# Side-chain replacements in a minibinder against a Sporosarcina DUF5085 protein

A loop tyrosine, flanked by a leucine and an asparagine, was the most distinctive residue of the site examined on the DUF5085 domain-containing protein from Sporosarcina. The binder had 72 residues, with two helices joined by a loop. Every structure and effect described here was computed, and none came from a binding measurement.

Target sequence: MEIDIRSLQFDNCLRYETRQKKEDWLIPFNKLEDFIVSQDIYKDGPIFFSVNSNQEDDYTYYLPINAPVQLPEETEFSFQDSFKLEKALFLRQAVGVMDVNVAVQKLKDYAEFNEIELEDTYFFVVHELYNDYIIDLFCPILEAGGKE

Starting binder: MSRRERIIERLEEIYEALRELAIELIDYADELGRESGGTYRWNNRPIYEAIQRIAEIMAEVKNIIAELEAMQ

Predicted structure:
Amino acid sequence: MEIDIRSLQFDNCLRYETRQKKEDWLIPFNKLEDFIVSQDIYKDGPIFFSVNSNQEDDYTYYLPINAPVQLPEETEFSFQDSFKLEKALFLRQAVGVMDVNVAVQKLKDYAEFNEIELEDTYFFVVHELYNDYIIDLFCPILEAGGKE
Amino acid sequence: MSRRERIIERLEEIYEALRELAIELIDYADELGRESGGTYRWNNRPIYEAIQRIAEIMAEVKNIIAELEAMQ
Repeated sequence: MEIDIRSLQFDNCLRYETRQKKEDWLIPFNKLEDFIVSQDIYKDGPIFFSVNSNQEDDYTYYLPINAPVQLPEETEFSFQDSFKLEKALFLRQAVGVMDVNVAVQKLKDYAEFNEIELEDTYFFVVHELYNDYIIDLFCPILEAGGKE
Repeated sequence: MSRRERIIERLEEIYEALRELAIELIDYADELGRESGGTYRWNNRPIYEAIQRIAEIMAEVKNIIAELEAMQ
């Protein structure tokens, strides 16, 4: 379980933005899954979410689906046709309930020691294995000269 | 150790083996999507579906264990 550099890519994502407590991180999973059942849409990958380290209550959830979708205007979801992180620090949390602060701190310490500049947003790819979660943490590396 | 206890113990071993296999499949999907430079892709539906099916079996194993424990 070493820190590594990886990219992350998904196609056709449902997107849901919410403000919530850290303890409620699983609640939007049910909301997204219920929605796709209602729309006859199928999951095509694991649910993942992002948190901005400067606005810790702001969560964005992504659910990869099988095809593009047209959404009613009144829905709280949006559609994103592609998602990609070109270059990110990667760390897998393979044990227990989410120890998010420790994992994030490990990435920050690694980046500082190796003089790597990170973006402020952390992505958590969640693999549900019944009563257990394997969480892949990604933090995009900030490329030099670009703050767009 | 009673027969019931031995069966529960074996089911727990099966549960852990399934968990290990699911982790291997996650890593394999990562390997298949990875180019030189560490690309991670999750658009491989058959492997994703296999992982989900294993997780469902893990849940059923735990349900069976709970039922056996309740028979006391």

The starting design had no reliably modelled position on the target. In each round, a script made replacements in the incumbent, the best design up to that point, and the result was compared with it.

## Round 1: Tyr40Leu + Ala59Val

The predicted effect of Tyr40Leu + Ala59Val was negative. The binder's connecting loop lost an aromatic ring and its second helix gained a branched side chain, but neither version could be placed reliably, so contacts offered no explanation.

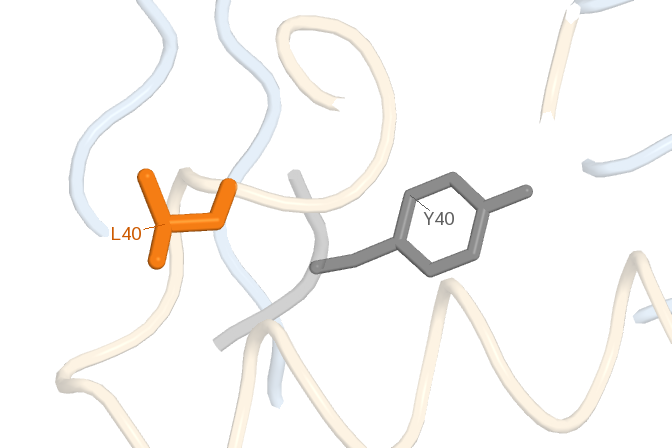
Tyr40Leu, with the old binder laid onto the new pose and no target residue near enough to draw; close-ups show old side chains in gray, new ones in orange and target residues in blue. These views use one predicted model apiece and draw its polar contacts as dashes; the text follows the consensus of the predictions, so the two can differ.

## Round 2: Glu49His

Glu49His, in the second helix, had a positive predicted effect and was retained. A credible pose emerged, with His49 hydrogen-bonded to Asp44 in a target loop. The glutamate had probably been repelled by that carboxylate, whereas histidine could donate a hydrogen bond to it.

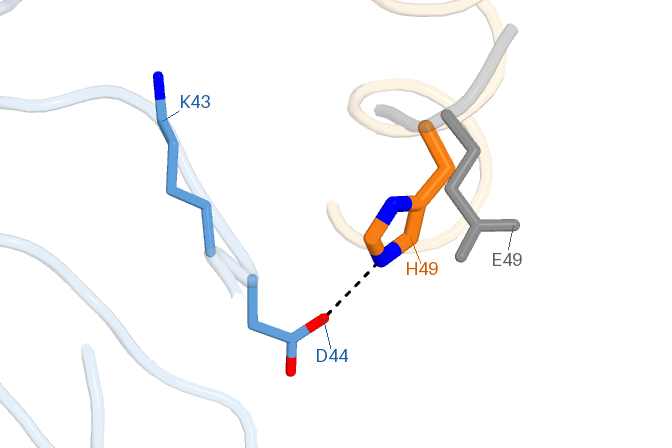
Glu49His with target Lys43 and Asp44.

## Round 3: Ile26Leu + Arg41Asn

Ile26Leu + Arg41Asn was neutral in the prediction and was not kept. In the first helix, Leu26 preserved the contacts with target Arg92 and His127 and added Ile134. In the loop, Asn41 only grazed target Gln9, to which the arginine had hydrogen-bonded. Binder Arg34 and Tyr48 also lost some packing, so gains and losses may have cancelled.

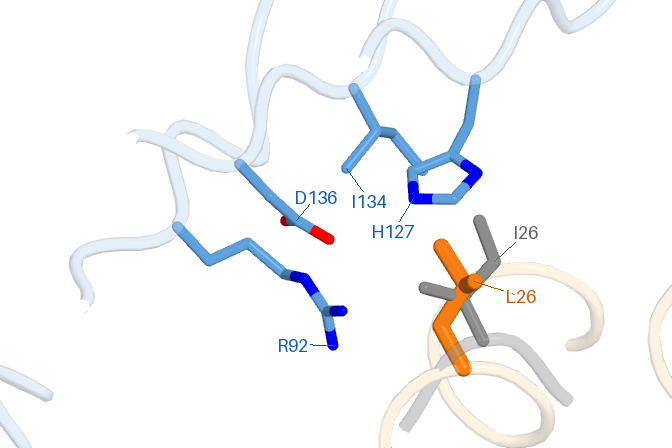
Ile26Leu with target Arg92, His127, Ile134 and Asp136.

## Round 4: Arg45Lys

Arg45Lys had no appreciable predicted effect, and the incumbent stood. Both side chains at this second-helix position lay against target Asp44 and formed a salt bridge with it, suggesting that either cation served. Elsewhere, binder Tyr40 gained a backbone hydrogen bond with target Ser7, while binder Asp30 lost both its salt bridge to target Arg92 and its unfavorable proximity to Asp136.

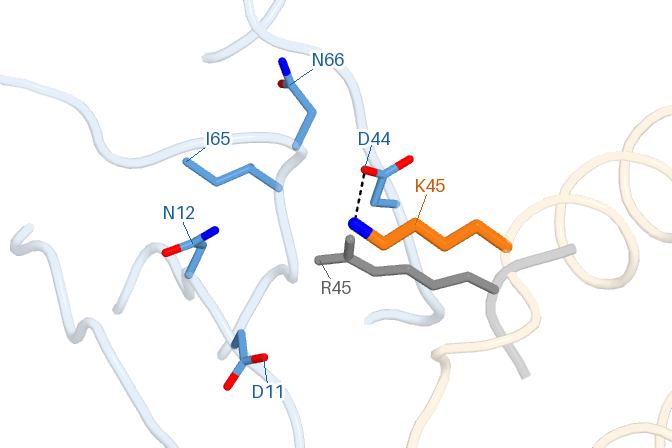
Arg45Lys with target Asp11, Asn12 and Asp44.

## Round 5: Arg45Lys + Tyr48Phe

For Arg45Lys + Tyr48Phe the predicted effect was positive, and both were carried forward. Lys45 behaved as it had alone, which pointed to Tyr48Phe as the decisive change. Phe48, in the second helix, still covered the target loop from Lys43 to Pro46, but lacked the tyrosine's hydrogen bond to the Gly45 backbone. That bond may not have repaid the cost of stripping water from the hydroxyl.

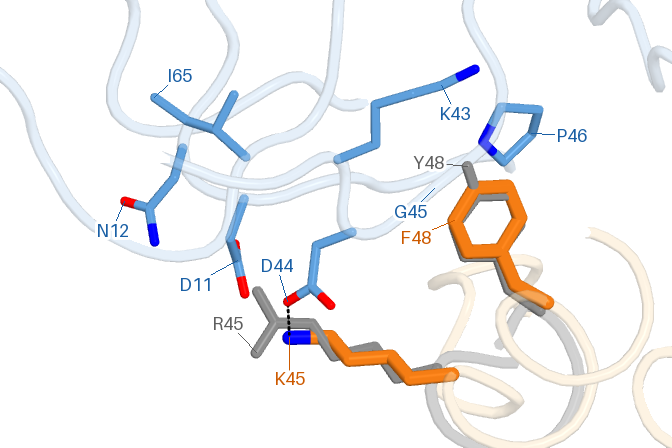
Arg45Lys + Tyr48Phe with target Lys43, Asp44, Gly45 and Pro46.

## Round 6: Gly38Ala + Arg41Phe

The loop replacements Gly38Ala + Arg41Phe gave a neutral predicted effect and were set aside. Position 38 remained in marginal contact with target Arg6 and Ser7, and Phe41 lost the arginine's faint contact with target Gln9. A new hydrogen bond from binder Trp42 to target Asp136 brought no net benefit.

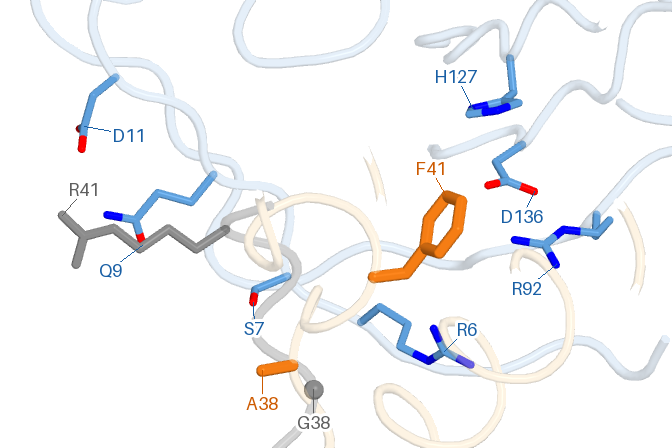
Gly38Ala + Arg41Phe with target Arg6, Ser7, Gln9 and Asp11.

## Round 7: Tyr15Lys + Asp30Glu

A negative predicted effect followed Tyr15Lys + Asp30Glu, both in the first helix. Lys15 gave up the ring's contact with target Tyr130, and the pose shifted. The longer Glu30 formed salt bridges with target Arg92 as well as Arg6, but also approached the acidic Asp136. Either lost aromatic packing or charge repulsion could have been responsible.

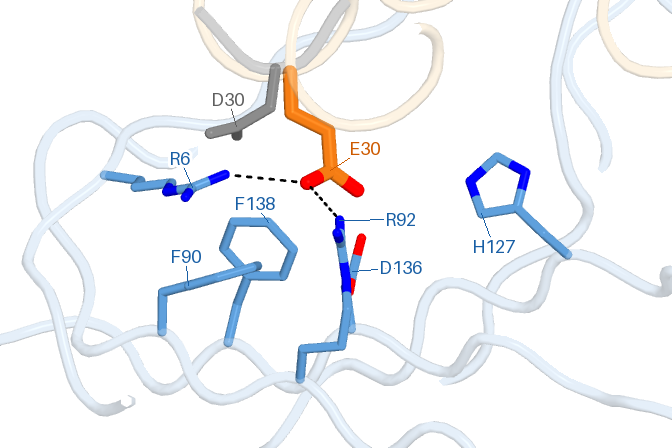
Asp30Glu with target Arg6, Arg92 and Asp136, the old binder laid onto the new pose.

## Round 8: Ile26Val + Phe48Arg

Ile26Val + Phe48Arg had a strongly negative predicted effect. The binder no longer settled into a dependable pose. Valine shortened the side chain that had met target His127, and arginine put a positive charge where a ring had rested beside target Lys43. The latter was the more drastic change, although the two were not separated.

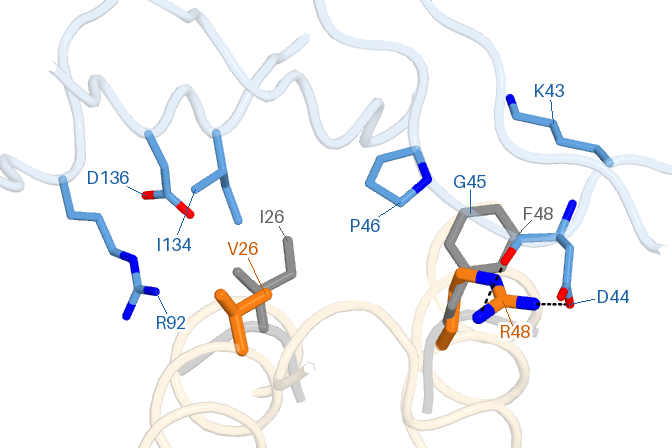
Ile26Val + Phe48Arg with target Lys43 to Pro46, Arg92 and Ile134.

## Round 9: Arg19Glu + Phe48Leu

With Arg19Glu + Phe48Leu, the predicted effect was again strongly negative. The binder's placement became uncertain. Arg19, in the first helix, had formed a salt bridge with target Asp132, which glutamate would be expected to repel. Leucine lacked the flat face that Phe48 had presented to target Gly45 and Pro46. Either loss might have sufficed.

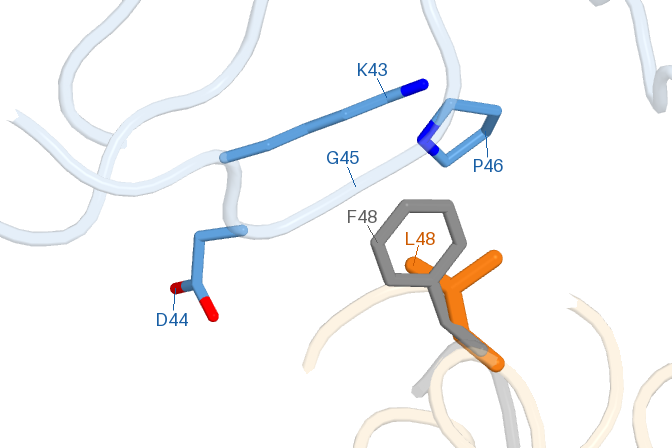
Phe48Leu with target Lys43, Asp44, Gly45 and Pro46.

## Round 10: Ile26Tyr + Lys62Pro

The prediction for Ile26Tyr + Lys62Pro was negative. Tyr26 kept the contact with target His127 and added others, including hydrogen bonds to Arg92 and Asp136. Pro62 still touched target Tyr130, but binder Met58 lost contact with target Leu129. Proline lacks a backbone amide hydrogen and may have disturbed the second helix enough to outweigh the new bonds.

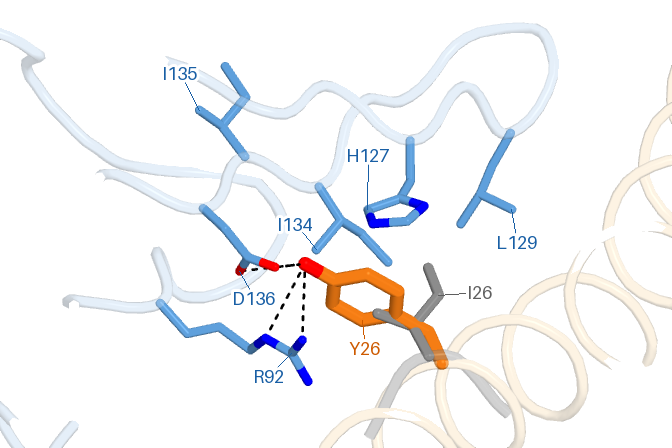
Ile26Tyr with target Arg92, His127, Ile134 and Asp136.

## Round 11: Ile26Thr + Asp30Glu

Ile26Thr + Asp30Glu left the prediction essentially unchanged and was not adopted. Thr26 stayed against target His127, reached Ile134 and hydrogen-bonded to Arg92. Glu30 kept the salt bridge to target Arg6 and lay along Phe90 and Arg92. Binder Ile23 gained contact with target Val95, while binder Met58 lost it with target Leu129. This tolerance of Glu30 hinted that Tyr15Lys had been the liability in round 7.

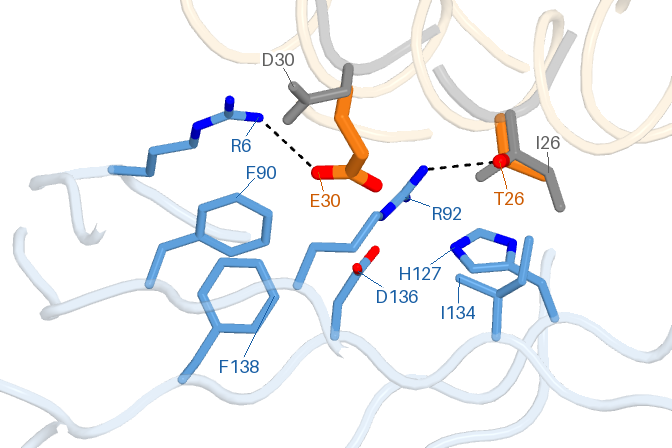
Ile26Thr + Asp30Glu with target Arg6, Phe90, Arg92, His127 and Ile134.

## Round 12: Lys62Met

The predicted effect of Lys62Met was neutral, so the lysine stayed. Both side chains rested against target Tyr130, which suggested that the contact relied on their nonpolar stretch more than on charge.

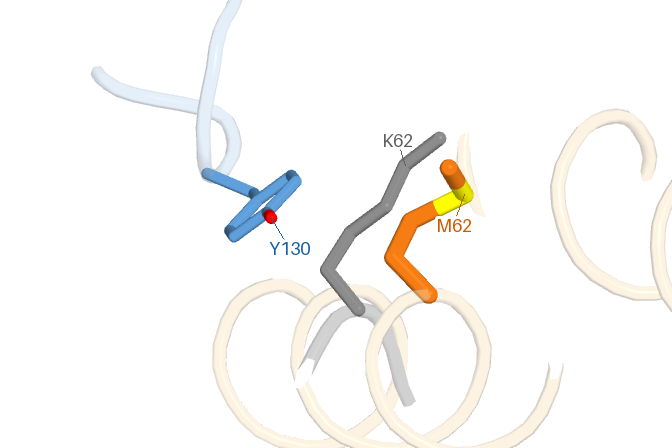
Lys62Met with target Tyr130.

## Round 13: Arg19Lys + Trp42Tyr

Arg19Lys + Trp42Tyr produced a positive predicted effect and a new incumbent. Lys19 preserved the salt bridge to target Asp132. In the binder loop, Trp42 had touched target Phe10, Pro46 and His127. Tyr42 instead nestled among the target strand residues Leu8, Phe10, Val125, Asp136 and Phe138, hydrogen-bonding to His127 and Asp136.

Binder Asn43 also gained contacts with target Phe10 and the Asp44 backbone, as did binder Ile23 with target Val95. A smaller ring with a polar tip plausibly suited this partly hydrophobic, partly polar patch, although neither replacement was tested alone.

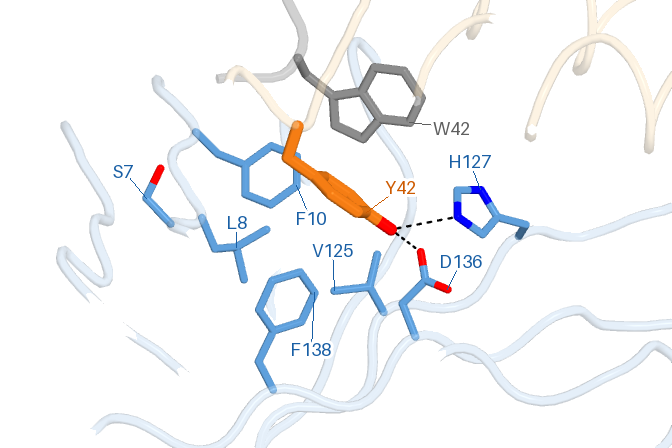
Trp42Tyr with target Leu8, Phe10, Val125, His127, Asp136 and Phe138, the old binder laid onto the new pose.

## Round 14: Asn43Lys

Asn43Lys, in the binder loop, was negative in its predicted effect. The asparagine had leaned on target Phe10 and hydrogen-bonded to the Asp44 backbone, whereas the lysine found no lasting partner. Binder Ile23, Tyr40 and Tyr42 also lost contacts, suggesting that the short amide had helped to seat the binder.

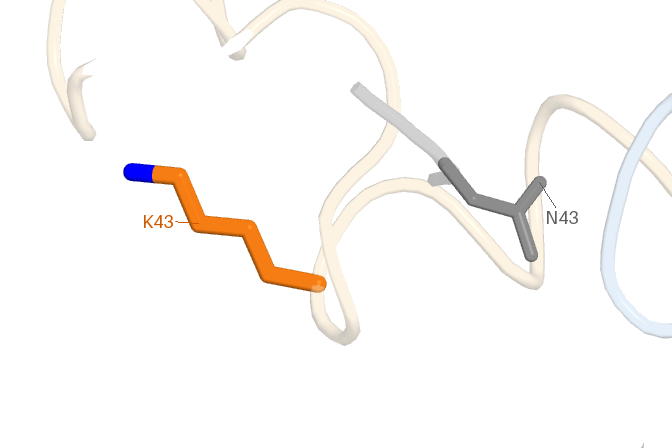
Asn43Lys, the old binder laid onto the new pose, with no target residue near enough to draw.

## Round 15: Thr39Val + Ala55Val

The predicted effect of Thr39Val + Ala55Val was positive, and both entered the incumbent. In the second helix, Ala55 had touched only target Leu129, while the larger Val55 also reached Tyr130. Binder Met58 lost contact with that tyrosine, and binder Lys19 gained packing against target Asp132. Loop position 39 made no persistent contact in either form, so hydrophobic filling by Val55 was the likelier, though unproven, cause.

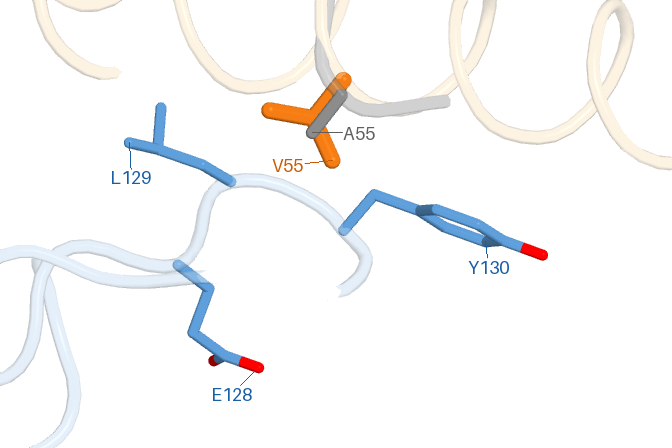
Ala55Val with target Glu128, Leu129 and Tyr130.

## Round 16: Gln52Glu + Lys62Met

Gln52Glu + Lys62Met, both in the second helix, had a negative predicted effect. The contacts did not explain it: position 52 still skimmed target Lys43, and position 62 still met target Tyr130. Because Lys62Met had been neutral in an earlier incumbent, suspicion fell on Gln52Glu.

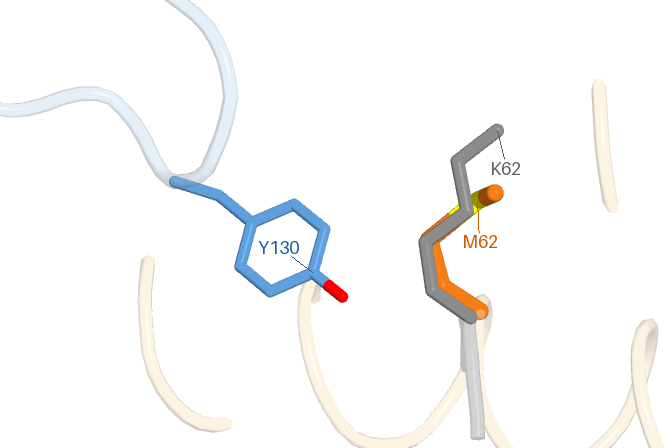
Lys62Met with target Tyr130.

## Round 17: Tyr15Phe

Tyr15Phe made little predicted difference and was not retained. Phenylalanine maintained the contact with target Tyr130, so the hydroxyl of binder Tyr15 appeared dispensable.

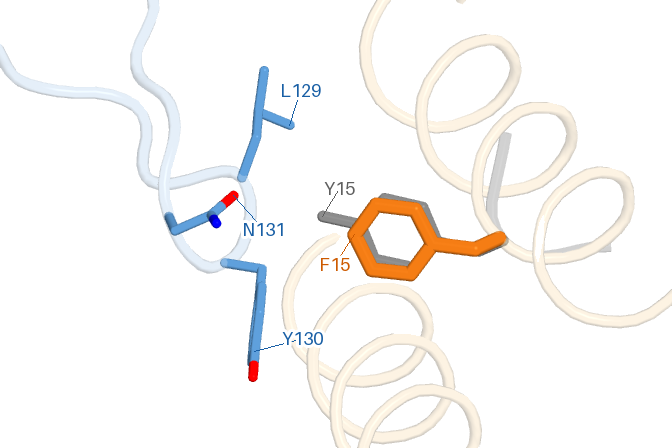
Tyr15Phe with target Leu129, Tyr130 and Asn131.

## Round 18: Met1Pro + Gly33Asn

For Met1Pro + Gly33Asn, the predicted effect was negative. Neither the binder's N terminus nor position 33 in its first helix engaged the target steadily, before or after. However, binder Tyr40 lost its hydrogen bond and packing with target Arg6, and binder Tyr42 its packing with target Asp136, suggesting an indirect disturbance of the loop.

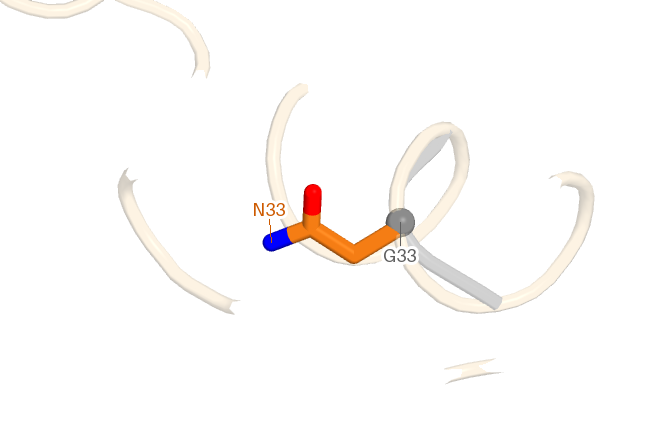
Gly33Asn, with no target residue near enough to draw.

## Round 19: Leu32Lys + Gln52Glu

Leu32Lys + Gln52Glu gave a negative predicted effect. Glu52 turned a faint contact with target Lys43 into a salt bridge, and position 32 in the first helix stayed off the interface, so the contacts did not account for the decline. Both designs containing Glu52 fared worse, but losing Leu32 might also have loosened the binder's own packing.

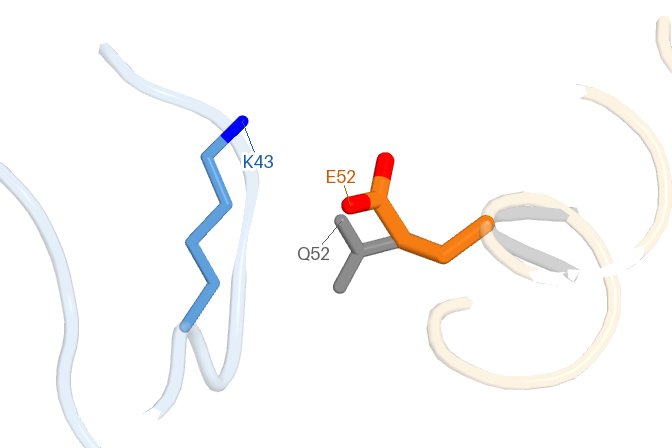
Gln52Glu with target Lys43.

## Glu49His + Arg45Lys + Tyr48Phe + Arg19Lys + Trp42Tyr + Thr39Val + Ala55Val

The best design overall came from round 15 and carried these seven replacements. Their combined predicted effect was strongly positive relative to the start, and the interface was modelled with confidence.

Final binder: MSRRERIIERLEEIYEALKELAIELIDYADELGRESGGVYRYNNKPIFHAIQRIVEIMAEVKNIIAELEAMQ

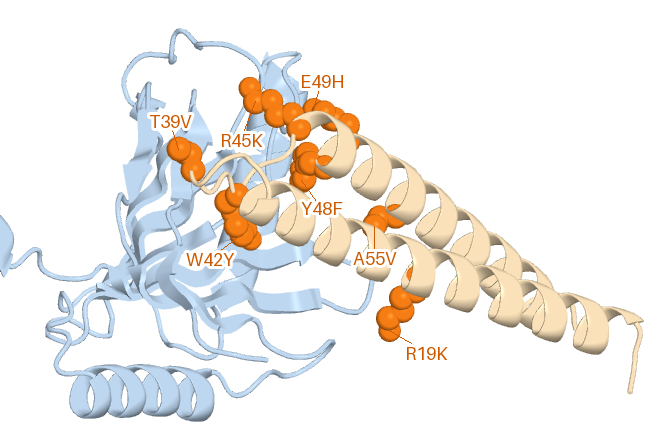
The final complex, with the target in pale blue, the binder in pale orange and side chains that differ from the start as orange spheres.

## What the predictions favored

At the target loop from Lys43 to Pro46, the predictions favored phenylalanine at binder position 48, with histidine at 49 and lysine or arginine at 45 facing target Asp44. On the target strands they favored a binder loop with Tyr42 reaching His127 and Asp136, supported by the binder's Asn43 and Tyr40.

Around target Leu129 and Tyr130, the preferred binder offered nonpolar surface: an aromatic ring at 15, isoleucine at 23, valine at 55 and lysine or methionine at 62. A cation at binder position 19 matched target Asp132, and binder Asp27 and Asp30 paired with target Arg92 and Arg6, respectively. Binder positions 26 and 41 tolerated several side chains.

The most disfavored designs removed the ring at 48 while also shortening Ile26 or reversing the charge at 19. Lysine at binder position 43 was disfavored by itself. Lysine at 15, glutamate at 52 and proline within the second helix also seemed best avoided, though each was tested only in pairs. Extra hydrogen bonds or salt bridges did not by themselves ensure better predicted binding.